Substitutions in a minibinder against a Myxococcus PqqD family protein

The binder covers a surface of the target, a PqqD family protein from Myxococcus, that has two adjoining parts. One is a helical face where hydrophobic side chains lie among threonines and acidic residues. The other is the edge of a strand rich in aromatic residues, with a hydrophobic patch beside it. The 79-residue minibinder lays its first two helices and their connecting loop against the helical face, and runs its C-terminal tail along the strand.

Target sequence: MDLDTLVPVTHLRVRRRRAEGQVHLILDNYYFDLDEGTDAVWRACDGVRTVAQVAEVLHSERGWALELARSITRDTLSAFAEQELVSLVAHPSTSNPSAGGETHE

Starting binder sequence: SRRRRKLLEYGRILLELIAASGGRAPSPVLASAFKYYFRAYEEYIRAGGEVDEEIARTYRELRRLYRRLARPFRRHPRR

Every structure here is a prediction, and every effect on binding is computed from the modelled interface, not measured. Each design is made from the running best, which at first is the starting binder.

The first design carries Y36H in the binder's second helix, where Tyr36 lies against the target's Glu67, Leu68 and Ser71. Predicted affinity is higher, and this becomes the running best. His36 keeps only Ser71 of those partners but forms a hydrogen bond to target Asp75. Nearby, binder Tyr10 moves from target Ala65 to Leu68, binder Glu9 reaches Ala65, and binder Ser32 loses its hydrogen bond to the Ser71 backbone. A polar partner for Asp75 seems to be worth more than the larger ring's coverage.

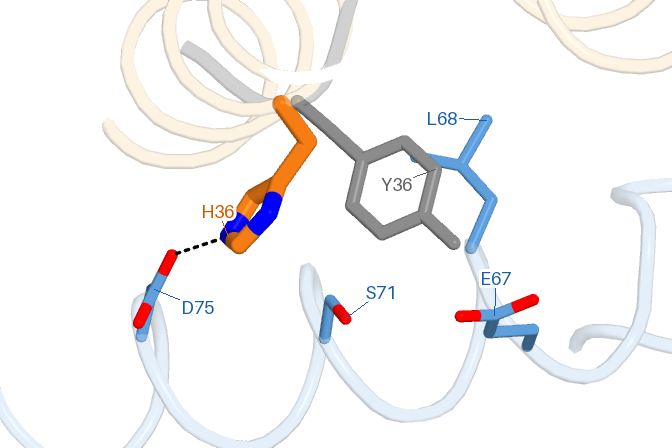
Y36H, with the old side chain in gray, the new one in orange, and target residues Glu67, Leu68, Ser71 and Asp75 in blue. Each close-up shows one of several predicted models, with close polar atoms joined by dashes; the text counts only contacts that most of the models share.

R78N changes the tail, where Arg78 touches target Ile26, Asn29, Tyr30 and Tyr31 and hydrogen-bonds to the backbones of Asp28 and Asn29. The substitution is predicted to be tolerated, with no gain, and is not kept. Asn78 still touches Asn29 and Tyr30 and retains the main-chain bond to Asn29, which suggests that the arginine's extra reach adds little.

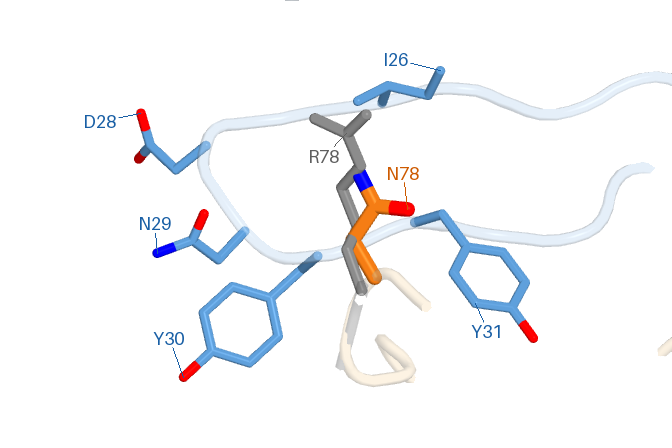
R78N beside target Ile26 and Asp28 through Tyr31.

In the first helix, I13Y replaces an isoleucine that rests against target Trp64, Ala65 and Leu68. The modelled interface deteriorates sharply. Tyr13 finds no consistent partner, and binder Glu9 and Ala33 lose touch with target Ala65 and Ile72, respectively. The ring is probably too large for this space and disturbs the seating of both helices.

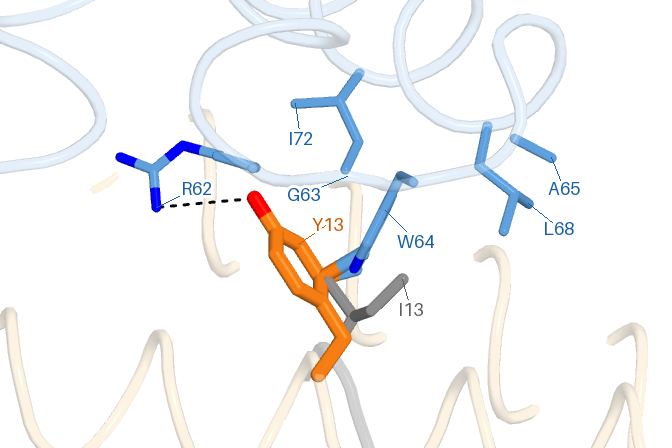
I13Y with target Arg62 through Ala65, Leu68 and Ile72.

S27N alters the loop between the helices, where Ser27 hydrogen-bonds to target Asp35 and Thr38. Predicted affinity is much lower. Asn27 bonds to the same residues, so the contacts do not explain the loss. One possibility is that the longer side chain makes those bonds only with strain.

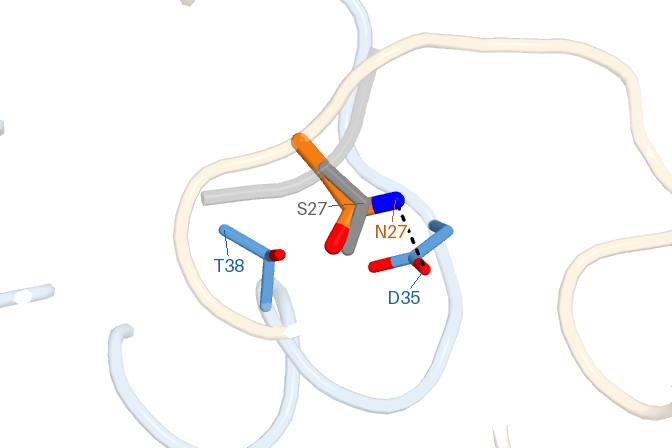
S27N next to target Asp35 and Thr38.

P28A replaces the proline at the start of the second helix, which contacts target Thr38 and Thr76. By the model, this design is far less likely to bind, and it cannot be placed reliably on the target. Proline may both fit this spot and restrict the backbone where the loop becomes a helix.

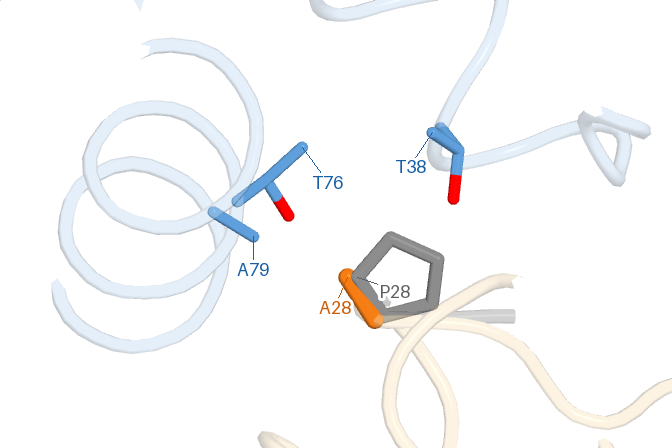
P28A with target Thr38, Thr76 and Ala79.

R78K returns to the tail arginine that lies across target Ile26 and Asp28 through Tyr31. Predicted affinity is essentially unchanged, and Arg78 stays. Lys78 gives up Asp28 and Tyr31 but keeps the other contacts. Arginine, asparagine and lysine all preserve the main-chain bond to Asn29, which may be what matters here.

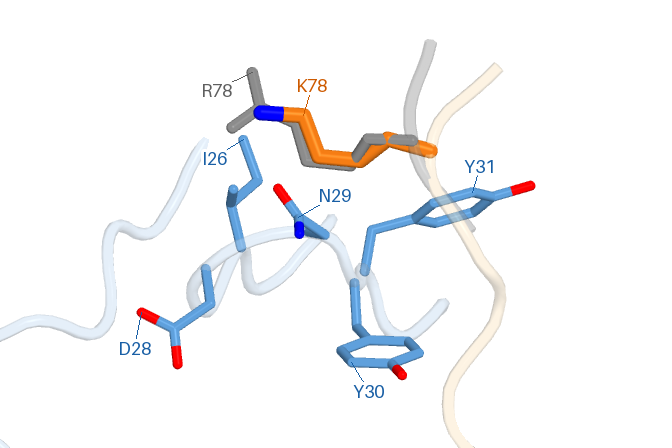
R78K beside target Ile26 and Asp28 through Tyr31.

H36L exchanges the histidine that touches target Ser71 and bonds to Asp75. The modelled interface deteriorates. Leu36 contacts target Leu68 and Ser71, but its side chain cannot hydrogen-bond. Neither tyrosine nor leucine engages Asp75 and both trail histidine, supporting the idea that this bond is useful.

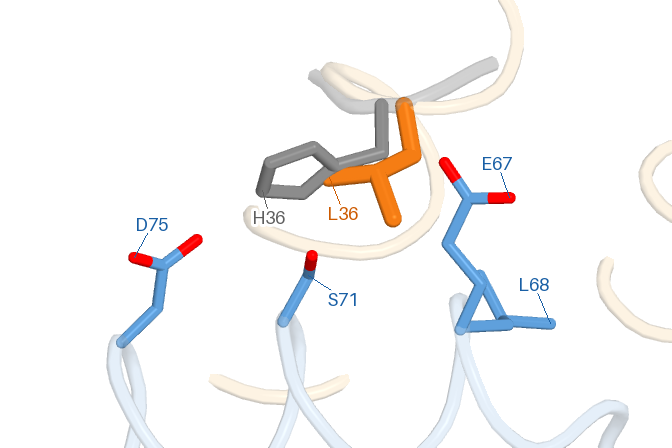
H36L among target Glu67, Leu68, Ser71 and Asp75.

The next design combines S21Y and R75Y. Ser21, in the first helix, touches target Asp35, while Arg75 in the tail lies on target Tyr30 and Phe32 and hydrogen-bonds to the side chain and backbone of Gln83. The pair is predicted to be severely damaging. Tyr21 still meets Asp35, but Tyr75 only grazes Phe32, and the binder's helices lose contacts with target Ala65 and Ile72. This design alone cannot apportion the damage.

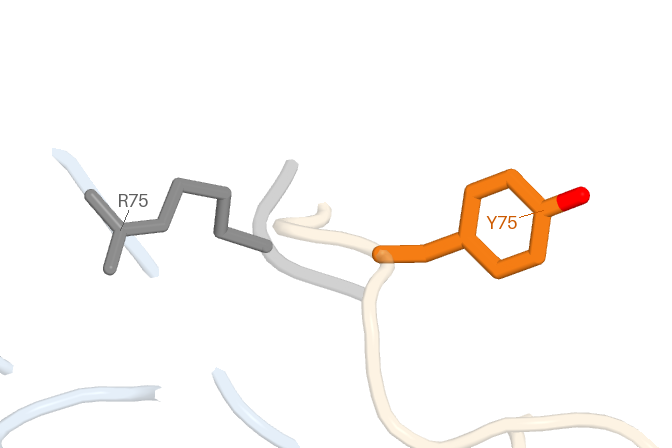
R75Y in the double substitution, with the old binder laid onto the new pose.

R75Y is then made alone, replacing the same arginine beside target Tyr30, Phe32 and Gln83. Predicted affinity is lower, though by less than with the pair. Tyr75 keeps both aromatic neighbours but loses the bonds to Gln83, a plausible cause of the decline. The comparison suggests that S21Y adds harm of its own, perhaps by crowding target Asp35.

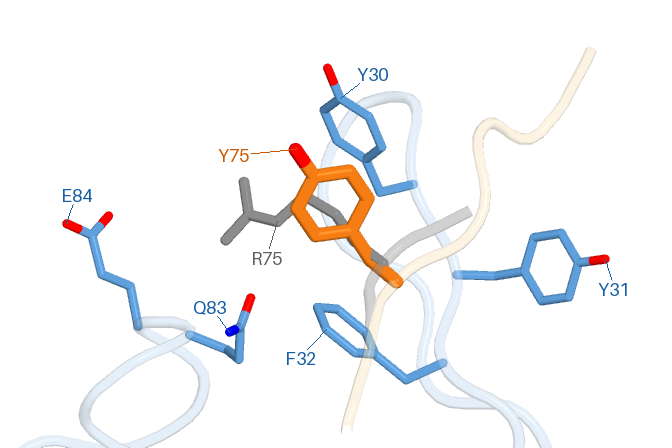
R75Y with target Tyr30, Tyr31, Phe32, Gln83 and Glu84.

Y10V and V29Y come together, one in each contacting helix. Tyr10 touches target Leu68, and Val29 sits among target Gly37, Thr38, Trp64, Ile72 and Thr76. The model finds binding much less likely and gives no dependable arrangement of the complex. Tyrosine could well overfill the valine's enclosed site, but that cannot be separated from the loss of the ring at position 10.

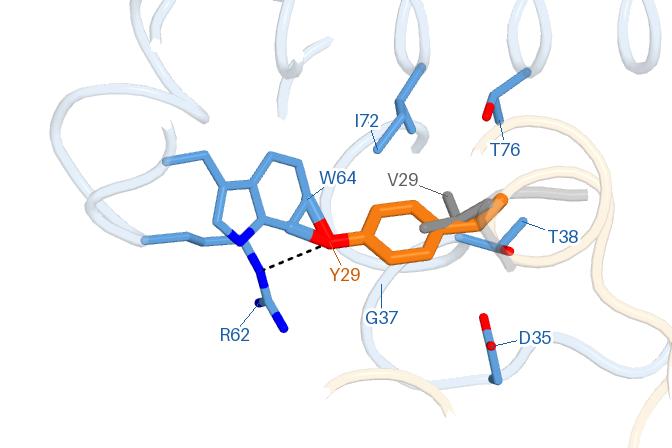
V29Y with target residues including Gly37, Thr38, Trp64, Ile72 and Thr76.

Y10E changes only the tyrosine that leans on target Leu68. Predicted affinity is far lower. Glu10 makes no lasting contact, and the first helix loses contacts with target Trp64 and Ala65, although binder Ser32 and His36 gain some nearby. The ring probably helps seat this helix, whereas a carboxylate is poorly matched to target Leu68 and the acidic Glu67.

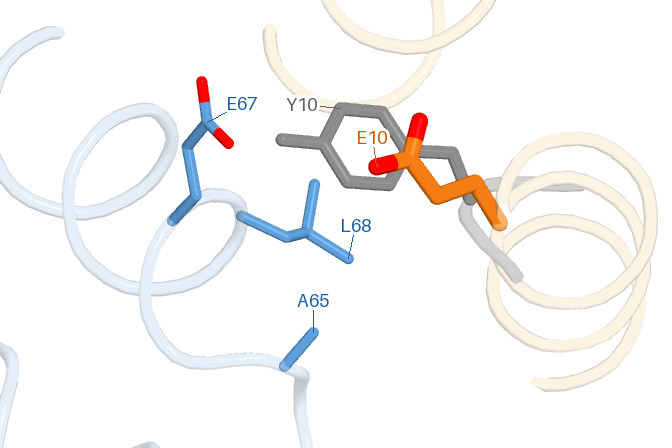
Y10E near target Ala65, Glu67 and Leu68.

R74K swaps a tail arginine that only brushes target Tyr31 and Phe32. The modelled interface holds about level, and the substitution is not carried forward. Lys74 skims the same residues and target Gln83, as might be expected for a peripheral position that keeps its charge.

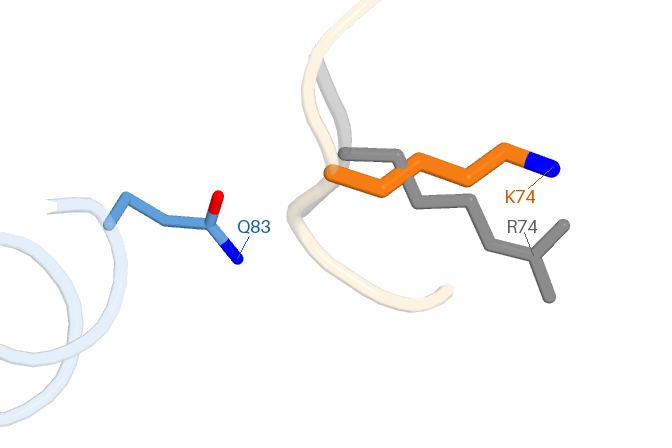
R74K with target Gln83.

F73W changes the neighbouring tail residue, whose ring sits in the patch formed by target Phe32, Leu34, Phe80, Gln83 and Leu85. It is predicted to be advantageous and joins Y36H in the running best. Trp73 trades Gln83 for Ala79 and hydrogen-bonds to the backbone of target Asp33, while binder Ala20 gains contact with target Glu36. The indole likely suits the site because it offers a broad hydrophobic face together with an NH donor. Binder Arg75 loses its bonds to Gln83, so those appear dispensable once tryptophan is present.

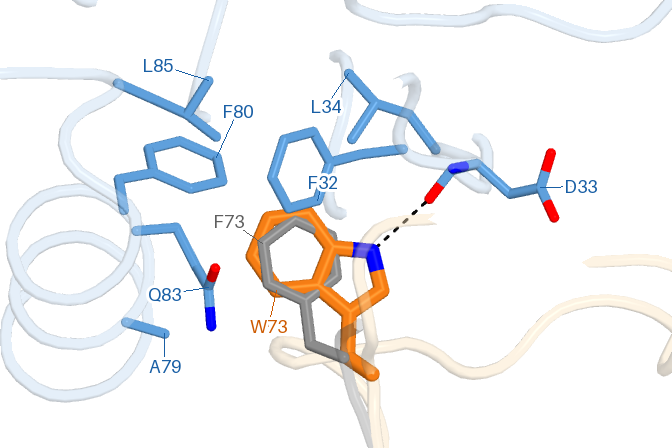
F73W amid target Phe32, Asp33, Leu34, Ala79, Phe80, Gln83 and Leu85.

W73K puts lysine in place of that tryptophan, which covers the patch and bonds to target Asp33. The modelled interface deteriorates greatly. Lys73 has no stable contact, and binder Arg78 slips off target Ile26 and Tyr30. A flexible, charged side chain is presumably unable to anchor the tail on this nonpolar surface.

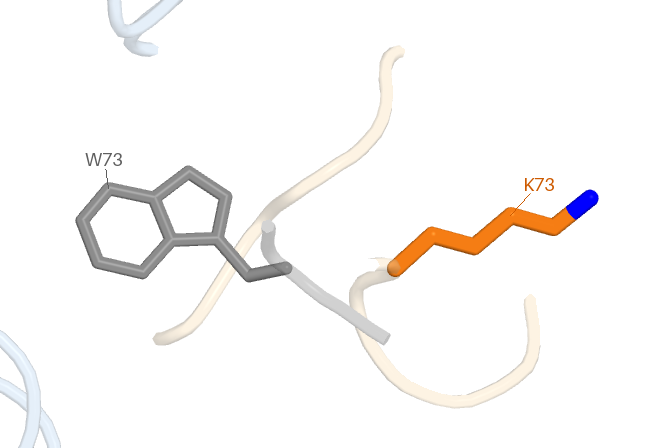
W73K, with the old binder laid onto the new pose.

S27K is paired with P77V. Ser27 bonds to target Asp35 and Thr38, whereas Pro77 in the tail only skirts target Asn29, Tyr30 and Tyr31. This design is much less likely to bind, by the model, and its position on the target is uncertain. The earlier S27N result casts suspicion on the lysine, but neither substitution is isolated.

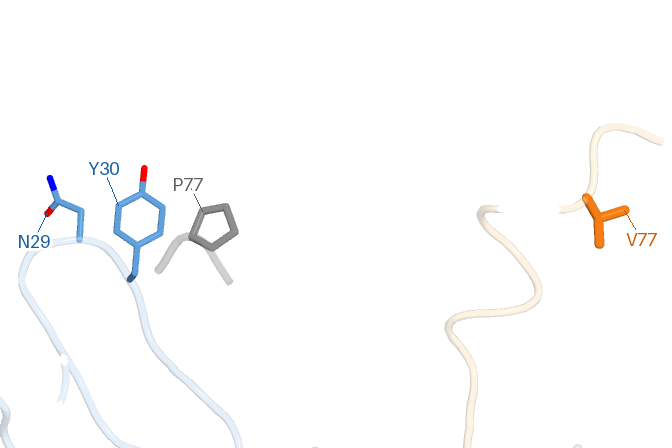
P77V near target Asn29 and Tyr30, with the variant laid onto the earlier design's pose.

S27Y alone replaces the serine that bridges target Asp35 and Thr38. It is predicted to be highly damaging. Tyr27 loses both hydrogen bonds, and binder Ile13, Ser21 and Ala33 shed contacts. A new backbone bond from binder Val29 to Thr38 does not compensate, and binder Arg78 ends up near the like-charged target Arg15. Taken with asparagine, this points to a site with room for only a small polar side chain.

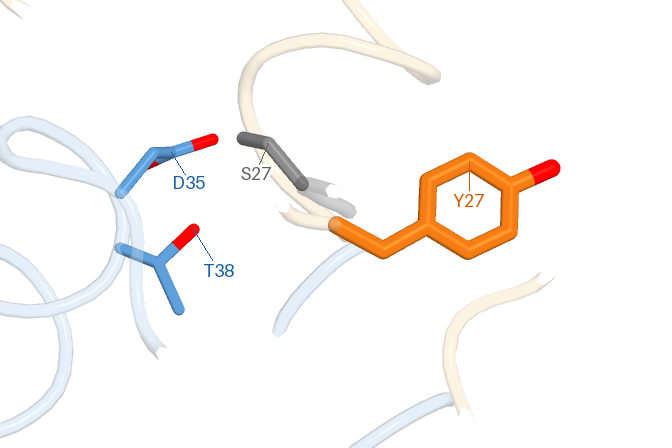
S27Y next to target Asp35 and Thr38.

I13T and H76R alter separate parts of the interface. Ile13 contacts target Trp64, Ala65 and Leu68, and His76 rests on target Tyr31, pairing with it backbone to backbone. The modelled interface improves, and both substitutions enter the running best. Thr13 keeps Trp64 and Leu68 and hydrogen-bonds to the Ala65 backbone. Arg76 retains the pairing, adds another hydrogen bond to Tyr31 and forms a salt bridge with target Asp33. Elsewhere, binder Tyr10 reaches target Glu67 and binder Ser21 bonds to target Asp35, while binder Glu9 and Val29 ease away from Ala65 and Trp64. Both new side chains find suitable polar partners, so either or both may account for the gain.

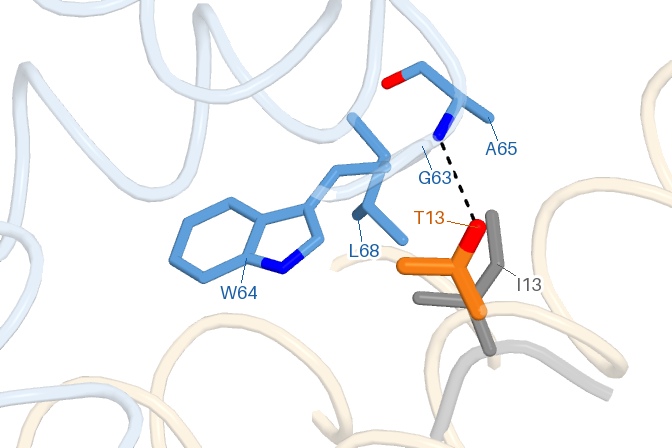
I13T with target Gly63, Trp64, Ala65 and Leu68.

E9R is made together with R78S. Glu9 now has only a glancing contact with target Ala65, and Arg78 spans target Ile26 and Asp28 through Tyr31. Predicted affinity is lower. Arg9 remains marginal, and Ser78 holds only Asn29, including the main-chain bond. Serine loses the Tyr30 contact that asparagine and lysine both keep, which may matter, but the charge reversal at position 9 could equally be responsible.

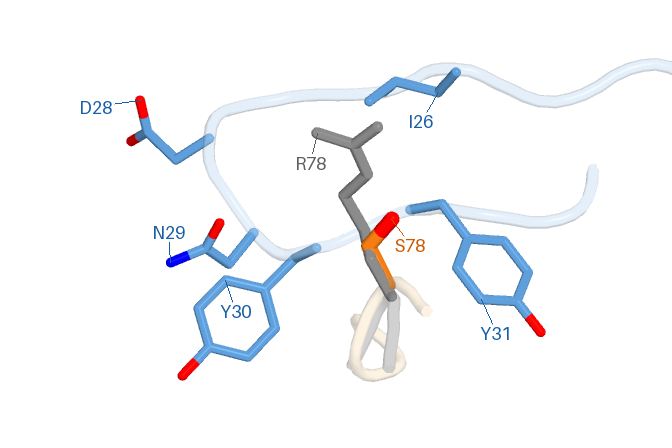
R78S beside target Ile26 and Asp28 through Tyr31.

W73F puts phenylalanine back where tryptophan covers the hydrophobic patch and bonds to the target's Asp33 backbone. The modelled interface deteriorates steeply. Phe73 resumes its earlier contacts, without Ala79 or the hydrogen bond, and binder Ala25 picks up target Asp35. This supports the inference that the indole's size and NH group offer more than aromatic character alone, though the contacts do not explain why the loss exceeds the earlier gain.

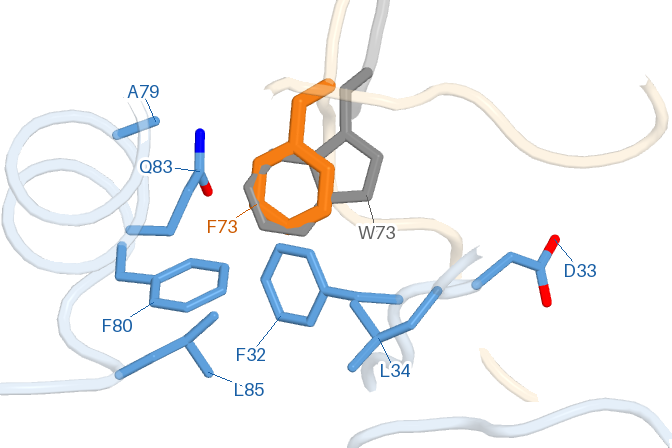
W73F amid target Phe32, Asp33, Leu34, Ala79, Phe80, Gln83 and Leu85.

The best design overall carries I13T, Y36H, F73W and H76R. Its predicted affinity is far higher than that of the starting binder, and its interface is modelled with confidence.

Final binder sequence: SRRRRKLLEYGRTLLELIAASGGRAPSPVLASAFKHYFRAYEEYIRAGGEVDEEIARTYRELRRLYRRLARPWRRRPRR

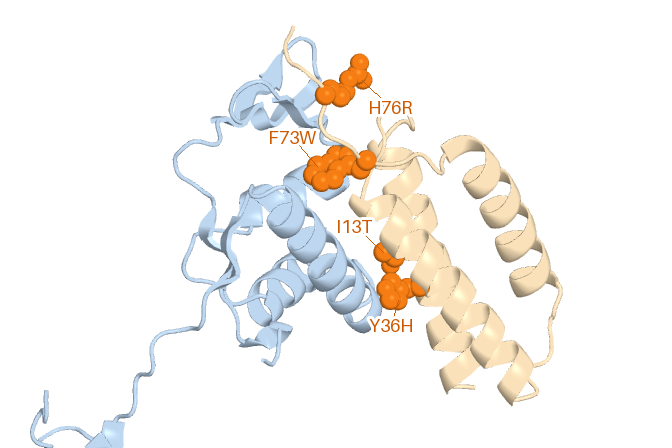
The final complex, with the target in pale blue, the binder in pale orange, and the side chains that differ from the start as orange spheres.

On the target's helical face, the predictions favor a close fit with well-placed hydrogen bonds. They favor binder Ser27 against target Asp35 and Thr38, followed by proline at 28 and probably a compact hydrophobic residue such as valine at 29. Histidine is preferred at 36, where it joins binder Ser32 and Lys35 around target Asp75. In the first helix, the preference is for tyrosine at 10 over target Leu68, a modest branched residue such as threonine or isoleucine at 13, and probably a small one at 21.

Along the strand, the predictions favor tryptophan at binder position 73, covering the hydrophobic patch and bonding to the target's Asp33 backbone. Arginine is preferred to tyrosine at 75, and arginine at 76 offers Asp33 a complementary charge, although its benefit is seen only alongside Thr13. The tail's main chain pairs with target Asn29 and Tyr31, with some freedom in the side chains at binder positions 74 and 78. The changes to avoid, by the model, are larger side chains at 13 and 27, removal of the proline at 28, glutamate at 10, leucine at 36, and lysine or phenylalanine in place of Trp73.